# Nanobody mutations against a Marispirochaeta protein

The target is a dinitrogenase iron-molybdenum cofactor biosynthesis domain-containing protein from Marispirochaeta.

Target sequence: MKYAIAADGSQMAGHFGHAPSFIVVDIRNGKTVSRQEFPSPPHAPGRIPAFVKELGAGCVVVGGIGGQAKALFSQQGIEQICGITGSIDDVIAALEAGTLEDGGDLCDHSHGH

Starting nanobody, numbered sequentially: QVQLVESGGGLVQAGGSLRLSCAASGSIADIFALGWYRQAPGKQRELVATIVLPDYLNYADSVKGRFTISRDNAKNTVYLQMNSLKPEDTAVYYCRHDKRTDDGVAEYWGQGTQVTVSS

Predicted starting complex, target first:
Amino acid sequence: MKYAIAADGSQMAGHFGHAPSFIVVDIRNGKTVSRQEFPSPPHAPGRIPAFVKELGAGCVVVGGIGGQAKALFSQQGIEQICGITGSIDDVIAALEAGTLEDGGDLCDHSHGH
Amino acid sequence: QVQLVESGGGLVQAGGSLRLSCAASGSIADIFALGWYRQAPGKQRELVATIVLPDYLNYADSVKGRFTISRDNAKNTVYLQMNSLKPEDTAVYYCRHDKRTDDGVAEYWGQGTQVTVSS
């Protein structure tokens, strides 16, 4: 499955809508088979869900995300894992291991770490 | 401004092929994504194939292995080669270009070209 990870350098972006970049990883049988980084499109309503769709990701991994954005991703058939913080490498390792879990209450809060 | 002109649509038998073209003109600098979308009657417009520049390709699962997106930079033209066409491919096909601007993103769409696949 391809995942689009909202990134700020080597760390998770606090909110997907202001992420400087998206890292796309293709994970097959617990292994990353490709990894590419793309600059985020300029900020505009609905633009990031469309961009993630253009990248072909089936799931987006983000820090903060609001309900309207979740609805837009769901309309595109894109699953969301939200409330995620920490380093991109640790997030990718958790995706490989199948241990990355949704952050629950943290999804509705922006985390500018 | 960007102007997009699609061509190559038509009526074709199931199993047949068509090649769509989308010629771009105007202020075409700073395009960062382009591709083909389609809309069948009563359905939402859906992604068919995209290029995130310079060379990242993505295809909808329903068309993988049958459709090929490509471009000719000298002619500023993007193509969709559609092989092994099925009745469910019947739709209006739209070309889209996304351009970075000072104020954000400009999205440009062509007028659409009808593809009808008869059984």
């Amino acid at each position: 499955m391809k995942y689009a990870i909202a990134a700020d350098g080597s760390q998770m972006a606090g909110h997907f809508g202001h992420a400087p970049s998206f890292i796309v990883v293709d994970i097959r049988n617990g292994k990353t088979v490709s990894r590419q980084e793309f600059p985020s499109p300029p900020h505009a309503p609905g633009r990031i869900p469309a961009f993630v769709k253009e990248l072909g990701a089936g799931c987006v991994v983000v820090g903060g995300i609001g309900g309207q954005a979740k609805a837009l991703f769901s309309q595109q058939g894109i699953e969301q894992i939200c409330g995620i913080t920490g380093s991109i490498d640790d997030v990718i390792a958790a995706l490989e291991a199948g241990t990355l879990e949704d952050g629950g209450d943290l999804c509705d809060h922006s985390h500018g770490h | 401004q960007v102007q997009l002109v699609e061509s190559g649509g038509g009526l074709v038998q199931a199993g047949g092929s068509l090649r769509l073209s989308c010629a771009a003109s105007g202020s075409i600098a700073d395009i960062f994504a382009l591709g083909w979308y389609r809309q069948a009657p009563g359905k939402q417009r859906e992604l068919v194939a995209t290029i995130v520049l310079p060379d990242y390709l993505n295809y909808a699962d329903s068309v993988k292995g049958r459709f090929t997106i490509s471009r000719d930079n000298a002619k500023n033209t993007v193509y969709l080669q559609m092989n092994s066409l099925k009745p469910e491919d019947t739709a209006v096909y739209y070309c889209r270009h996304d351009k970075r601007t000072d104020d954000g993103v400009a999205e440009y769409w062509g007028q659409g070209t009808q593809v009808t696949v008869s059984s």

All structures and binding outcomes here were predicted by computation, and none was measured.

## 1. A33M + D98Y

This pair was predicted to strengthen binding. In the binder's CDR1, Ala33 had only grazed the target's Glu54, whereas methionine lay against Phe51, Glu54 and Leu55 on a target helix. In CDR3, Asp98 had formed a salt bridge with target Arg47 but sat near the like-charged Glu54. Tyrosine gave up that bridge and hydrogen-bonded to Glu54.

The pose also shifted. Binder Phe32 traded target Pro41 for Phe38, binder Tyr37 and Leu53 gained hydrogen bonds, and binder Tyr56 lost its bond to target Lys2. Better nonpolar contact and less repulsion may both have helped, though neither mutation can be credited alone. This candidate became the reference, the design on which further mutations were made.

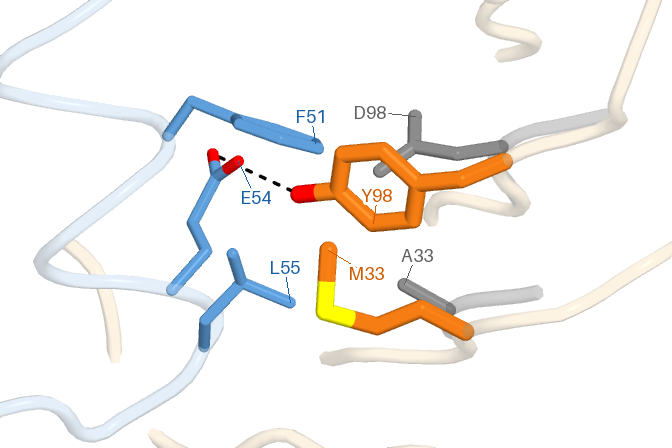
A33M and D98Y near target Phe51, Glu54 and Leu55, with the old binder laid onto the new pose (old side chains gray, new ones orange, target residues blue). Throughout, dashed lines are the polar contacts of just the one model drawn; the text follows the consensus of the predictions, so the two can differ.

## 2. M33A + Y98K

Predicted binding was sharply reduced, and the complex could not be modelled reliably. Lysine might seem a natural partner for target Glu54, but it could also be repelled by Arg47. The pair removed both the tyrosine ring and the methionine covering the helix, so either loss could have mattered.

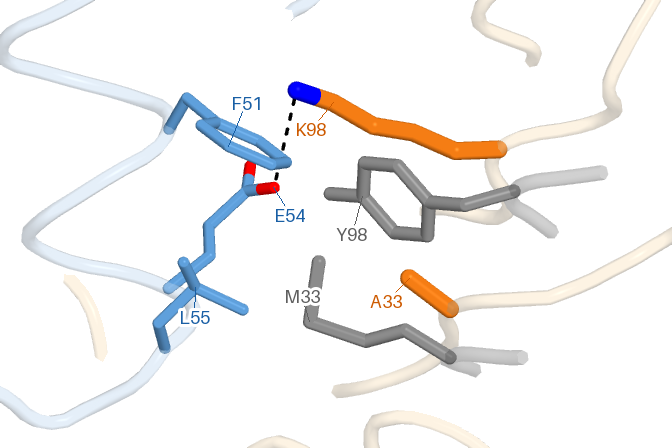
M33A and Y98K beside target Phe51, Glu54 and Leu55.

## 3. V105M

This candidate was expected to be a much weaker binder. Val105 in CDR3 had touched the target's Pro39, Pro41 and Phe51. Methionine is also nonpolar, but it yielded no trustworthy binding geometry in this reference, leaving the cause unclear.

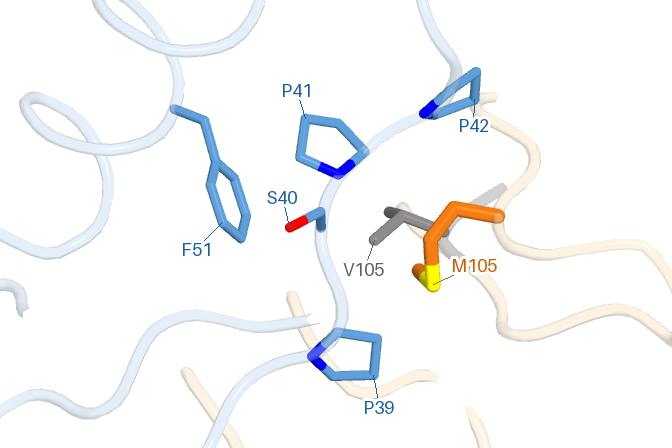
V105M with target Pro39, Pro41 and Phe51.

## 4. F32L + V105I

Together, these mutations were predicted to weaken binding greatly. Binder Phe32 had rested against the target's Phe38 and Phe51, with Val105 also touching Phe51. Both replacements stayed hydrophobic, yet the binder's placement became uncertain. Losing the aromatic ring is a plausible cause, but it was not isolated.

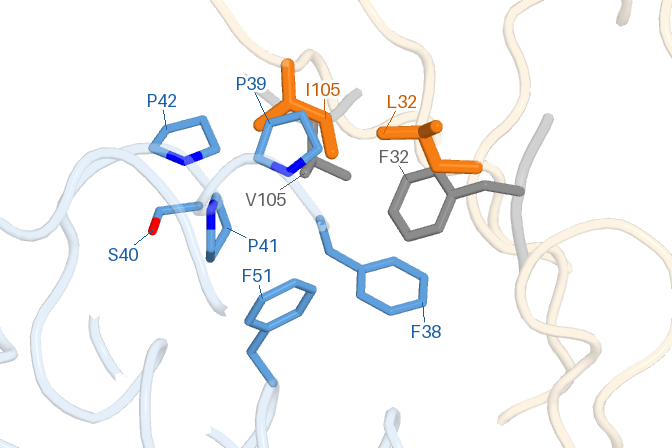
F32L and V105I near target Phe38, Pro39, Pro41 and Phe51.

## 5. L53Y

Predicted binding fell steeply. Leu53 in CDR2 had hydrogen-bonded to target Gln36 through its own backbone, and tyrosine kept that bond. The contacts did not explain the drop.

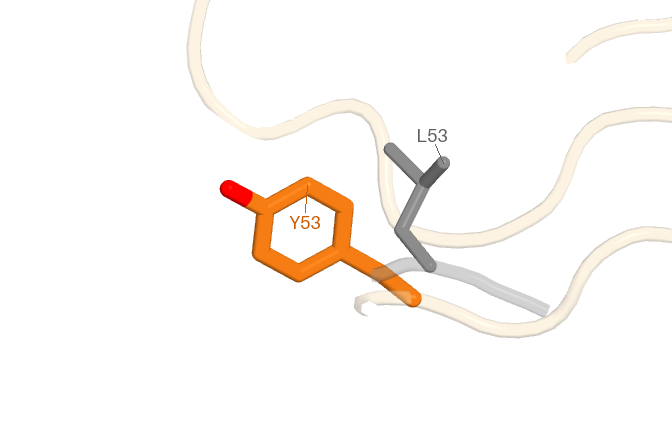
L53Y, with no target residue close enough to be drawn.

## 6. Y56I

Isoleucine here was expected to make a far weaker binder. Tyr56 in CDR2 had leaned against Lys2 on a target strand, and the variant had no dependable pose. A branched hydrocarbon offers nothing to a lysine's charged tip, which may have contributed.

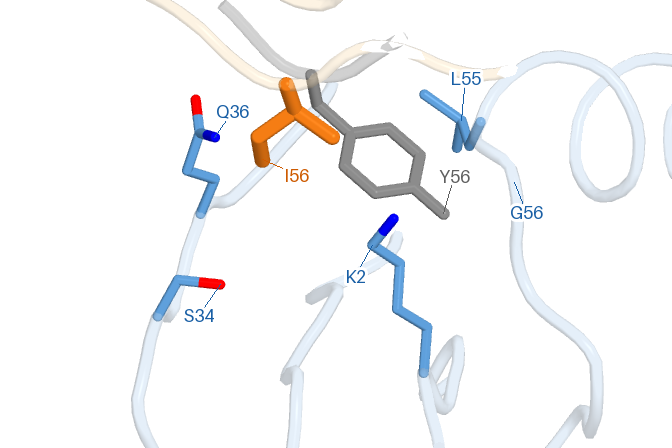
Y56I near target Lys2, Gln36 and Leu55.

## 7. Y56M + Y98F

This combination was predicted to weaken binding. Binder Met56 still touched target Lys2 and binder Phe98 still touched Glu54, but without the tyrosine hydroxyl, the hydrogen bond to Glu54 disappeared. Binder Asn58 also lost a bond to the target's Lys53 backbone. The missing hydroxyl may have mattered, though position 56 changed too.

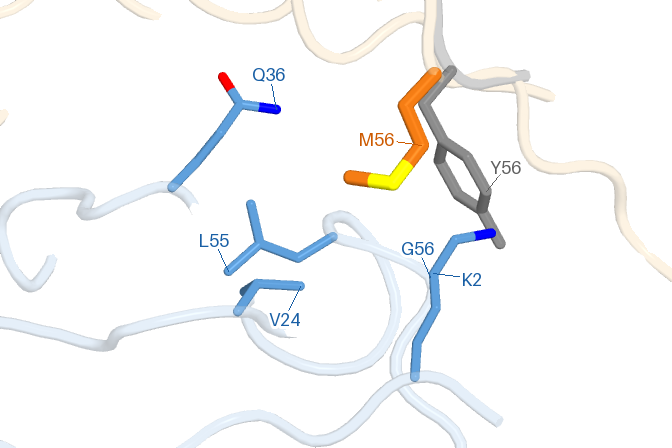
Y56M near target Lys2, Gln36 and Leu55.

## 8. F32Y

Predicted binding was greatly reduced, with no convincing model of the complex. The mutation added only a hydroxyl to the binder ring that met target Phe38 and Phe51. That nonpolar patch may have lacked both room and a partner for it.

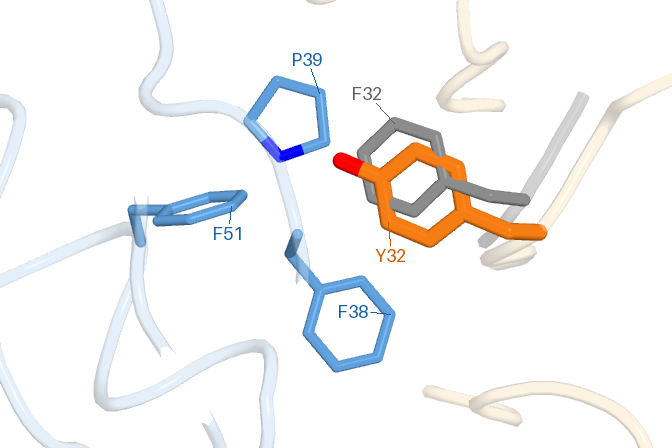
F32Y beside target Phe38, Pro39 and Phe51.

## 9. Y56S

This candidate was expected to be a stronger binder. Where the binder's tyrosine had merely rested against target Lys2, serine hydrogen-bonded to it. A small polar group apparently suited the lysine better, even though binder Asn58 lost its bond to the target's Lys53 backbone. Ser56 joined Met33 and Tyr98 in the new reference.

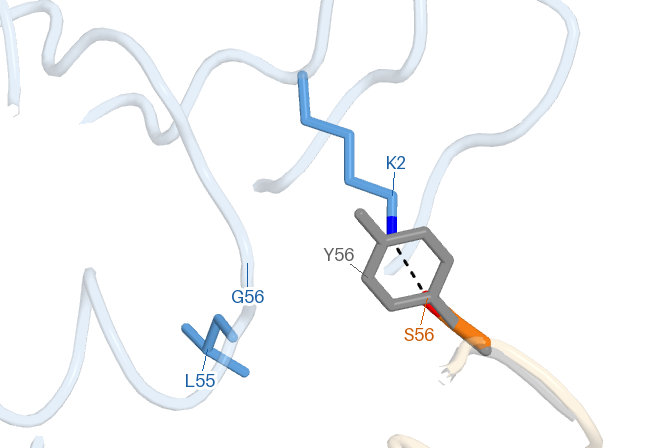
Y56S with target Lys2, Leu55 and Gly56.

## 10. E107I

The mutation was predicted to weaken binding severely. Glu107 in CDR3 had formed a salt bridge with target Arg47, the only one to that arginine since Asp98 was replaced. Isoleucine cannot pair with a charge, which probably explains why no reliable pose remained.

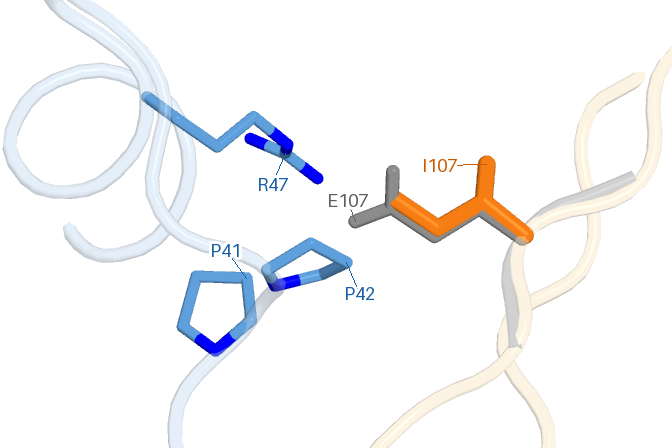
E107I laid onto the earlier design's pose, near target Pro41, Pro42 and Arg47.

## 11. T50H + V105W

Predicted binding dropped heavily. Thr50 in CDR2 had sat against target Glu54 and hydrogen-bonded to its backbone, while binder Val105 now touched Pro39 and Pro41 but no longer Phe51. Either bulky ring could have crowded the interface, although the model was too uncertain to show this.

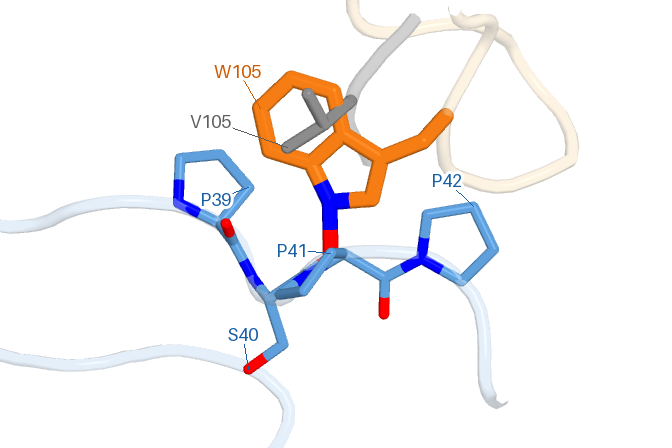
V105W beside target Pro39, Ser40, Pro41 and Pro42.

## 12. F32W + L53V

A much weaker binder was expected from this pair, and its position on the target was unresolved. Tryptophan may have been too large for the binder's contact with target Phe38 and Phe51. Valine could in principle keep the backbone bond to target Gln36, but its branching might have disturbed CDR2.

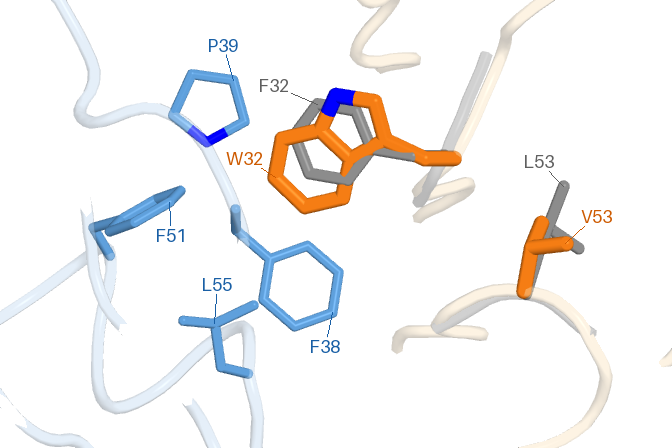
F32W and L53V near target Phe38, Phe51 and Leu55.

## 13. S56M

Methionine was predicted to weaken binding substantially. It touched target Lys2 but lost serine's hydrogen bond, and the binder's Leu53 backbone let go of target Gln36. Together with the isoleucine result, this suggested that position 56 was better served by a polar group than by a nonpolar one.

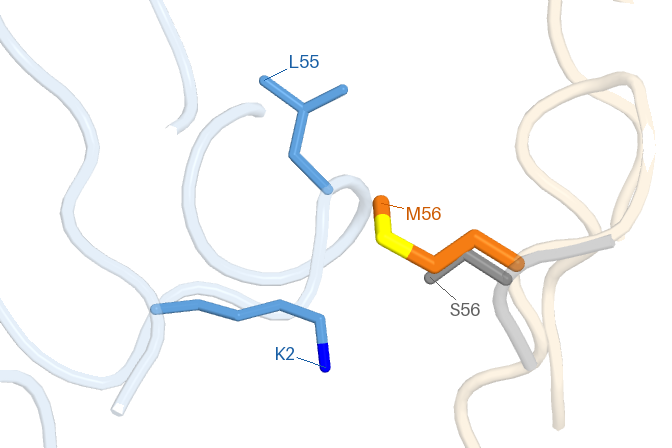
S56M beside target Lys2 and Leu55.

## 14. V52A + Y98R

Predicted binding was far poorer, and no pose could be trusted. Val52 in CDR2 had contacted target Phe38 and Leu55, which alanine would struggle to reach. Arginine at binder position 98, like lysine earlier, added positive charge near target Arg47. The two effects could not be separated.

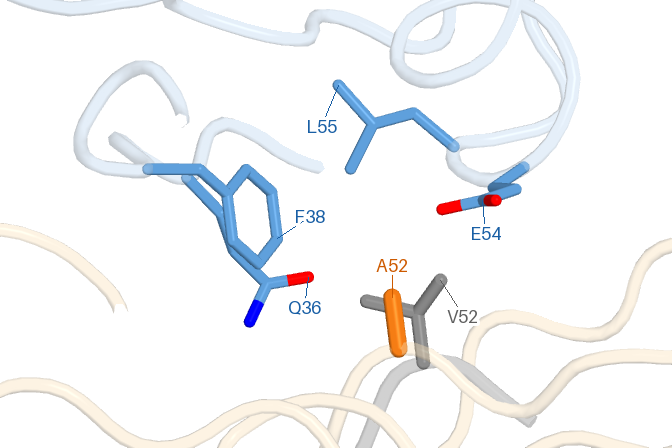
V52A near target Gln36, Phe38, Glu54 and Leu55.

## 15. F32V

This mutation was expected to give a much weaker binder. Valine kept contact with target Phe38 but lost Phe51. Binder Tyr98 left Glu54, instead touching Phe51 and hydrogen-bonding to the target's Pro39 backbone. Phe32 therefore seemed both to span the two target rings and to help hold Tyr98 in place.

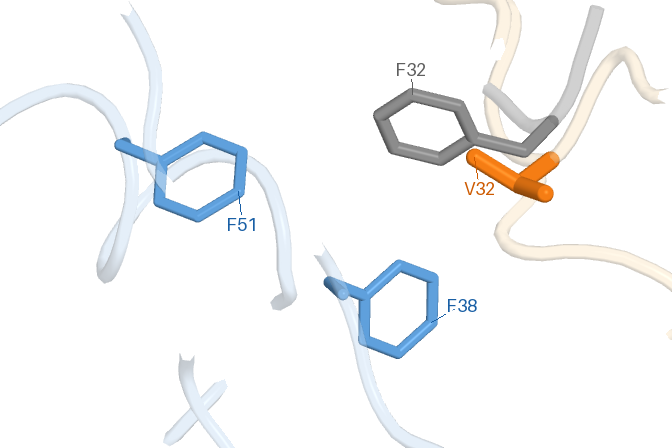
F32V with target Phe38 and Phe51.

## 16. M33G + Y98A

The pair was predicted to weaken binding drastically, leaving the docking uncertain. It stripped away two large binder side chains that had met the target helix at Phe51, Glu54 and Leu55. Glycine and alanine were presumably too small to replace those contacts.

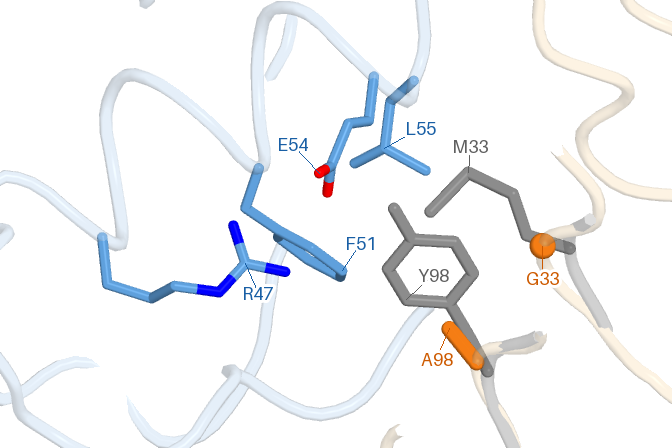
M33G and Y98A laid onto the earlier design's pose, near target Phe51, Glu54 and Leu55.

## 17. R100W

Predicted binding was strongly reduced, and no credible arrangement emerged. Arg100 in CDR3 had lain against target Pro39 and hydrogen-bonded to the backbone of Glu37. Tryptophan can stack on proline, but it probably could not reproduce that bond without arginine's flexible reach.

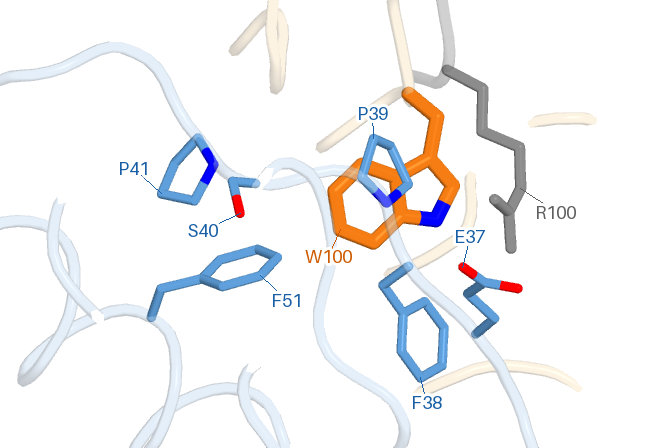
R100W laid onto the earlier design's pose, near target Glu37, Phe38 and Pro39.

## 18. Y98V + E107L

This candidate was expected to bind far more weakly, and its pose was unreliable. Two polar binder side chains became hydrocarbons, removing the hydrogen bond to target Glu54 and the salt bridge to Arg47. Losing that bridge may have been enough, judging by E107I.

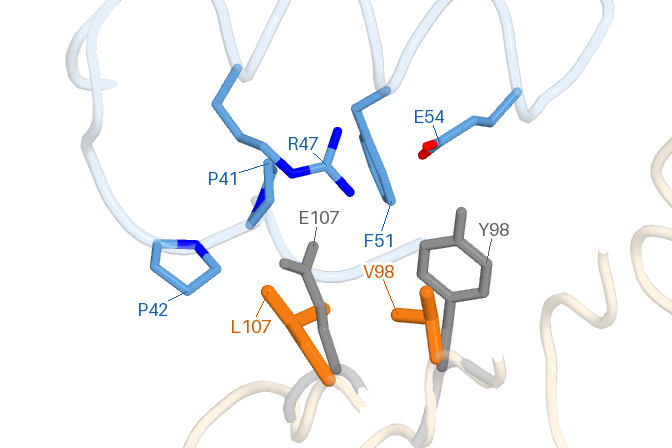
Y98V and E107L laid onto the earlier design's pose, near target Arg47, Phe51 and Glu54.

## 19. V105M

Predicted binding was improved. Binder Val105 had touched only target Pro39 and Pro41, while the longer methionine also reached Ser40 and Phe51. Binder Phe32 gained contact with Pro39, although binder Glu107 now lay near the like-charged Glu54. Met105 was kept.

The same mutation had been strongly unfavorable in candidate 3, whose only sequence difference was Tyr56 in place of Ser56. With serine, Val105 had lost contact with Phe51, perhaps leaving room for methionine. The contacts did not establish that link, and the benefit should not be assumed in other backgrounds.

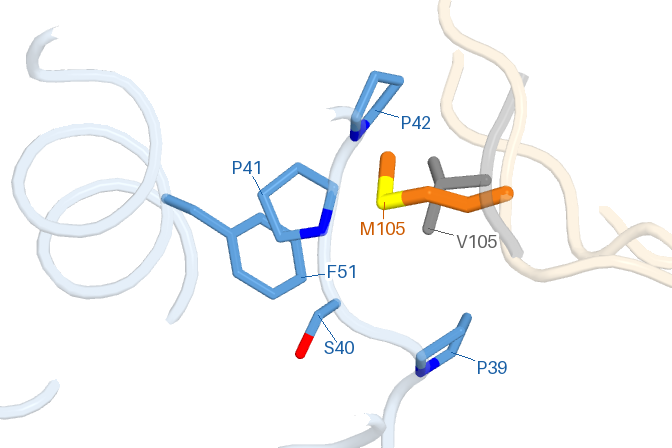
V105M with target Pro39, Ser40, Pro41 and Phe51.

## The final design and what the predictions favor

The best design carried A33M + Y56S + D98Y + V105M. It had a confidently modelled interface and was predicted to bind much more strongly than the starting nanobody.

Final sequence: QVQLVESGGGLVQAGGSLRLSCAASGSIADIFMLGWYRQAPGKQRELVATIVLPDSLNYADSVKGRFTISRDNAKNTVYLQMNSLKPEDTAVYYCRHYKRTDDGMAEYWGQGTQVTVSS

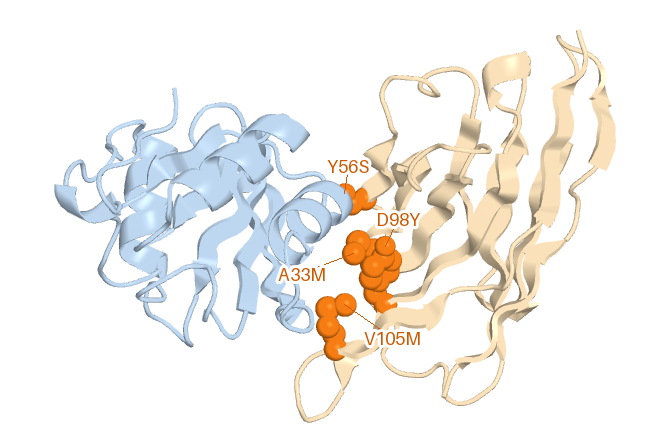
The whole final complex, with the target pale blue, the binder pale orange and side chains that differ from the start shown as orange spheres.

The predictions favor close nonpolar coverage of the target's Phe38, Pro39, Pro41, Phe51 and Leu55. The binder supplied it with Phe32, Met33, Val52 and Met105, the last helping only alongside Ser56. Position 32 looked especially selective, since even tyrosine and valine, each tested alone, were heavily penalized.

Around that patch, they favor specific polar partners: binder Glu107 for target Arg47, Ser56 for Lys2, and Arg100 for the Glu37 backbone. Target Glu54 was a hub, engaging binder Tyr37, Thr50, Arg96 and Tyr98, although these were never changed singly.

They argue against nonpolar replacements at binder positions 56 and 107, and against bulky aromatics at 53 and 100. Every replacement of Tyr98 also fared worse, positive charges included, though always with a second mutation. Above all, the predictions favor adding hydrophobic contact only where it fits and leaves the surrounding polar bonds intact.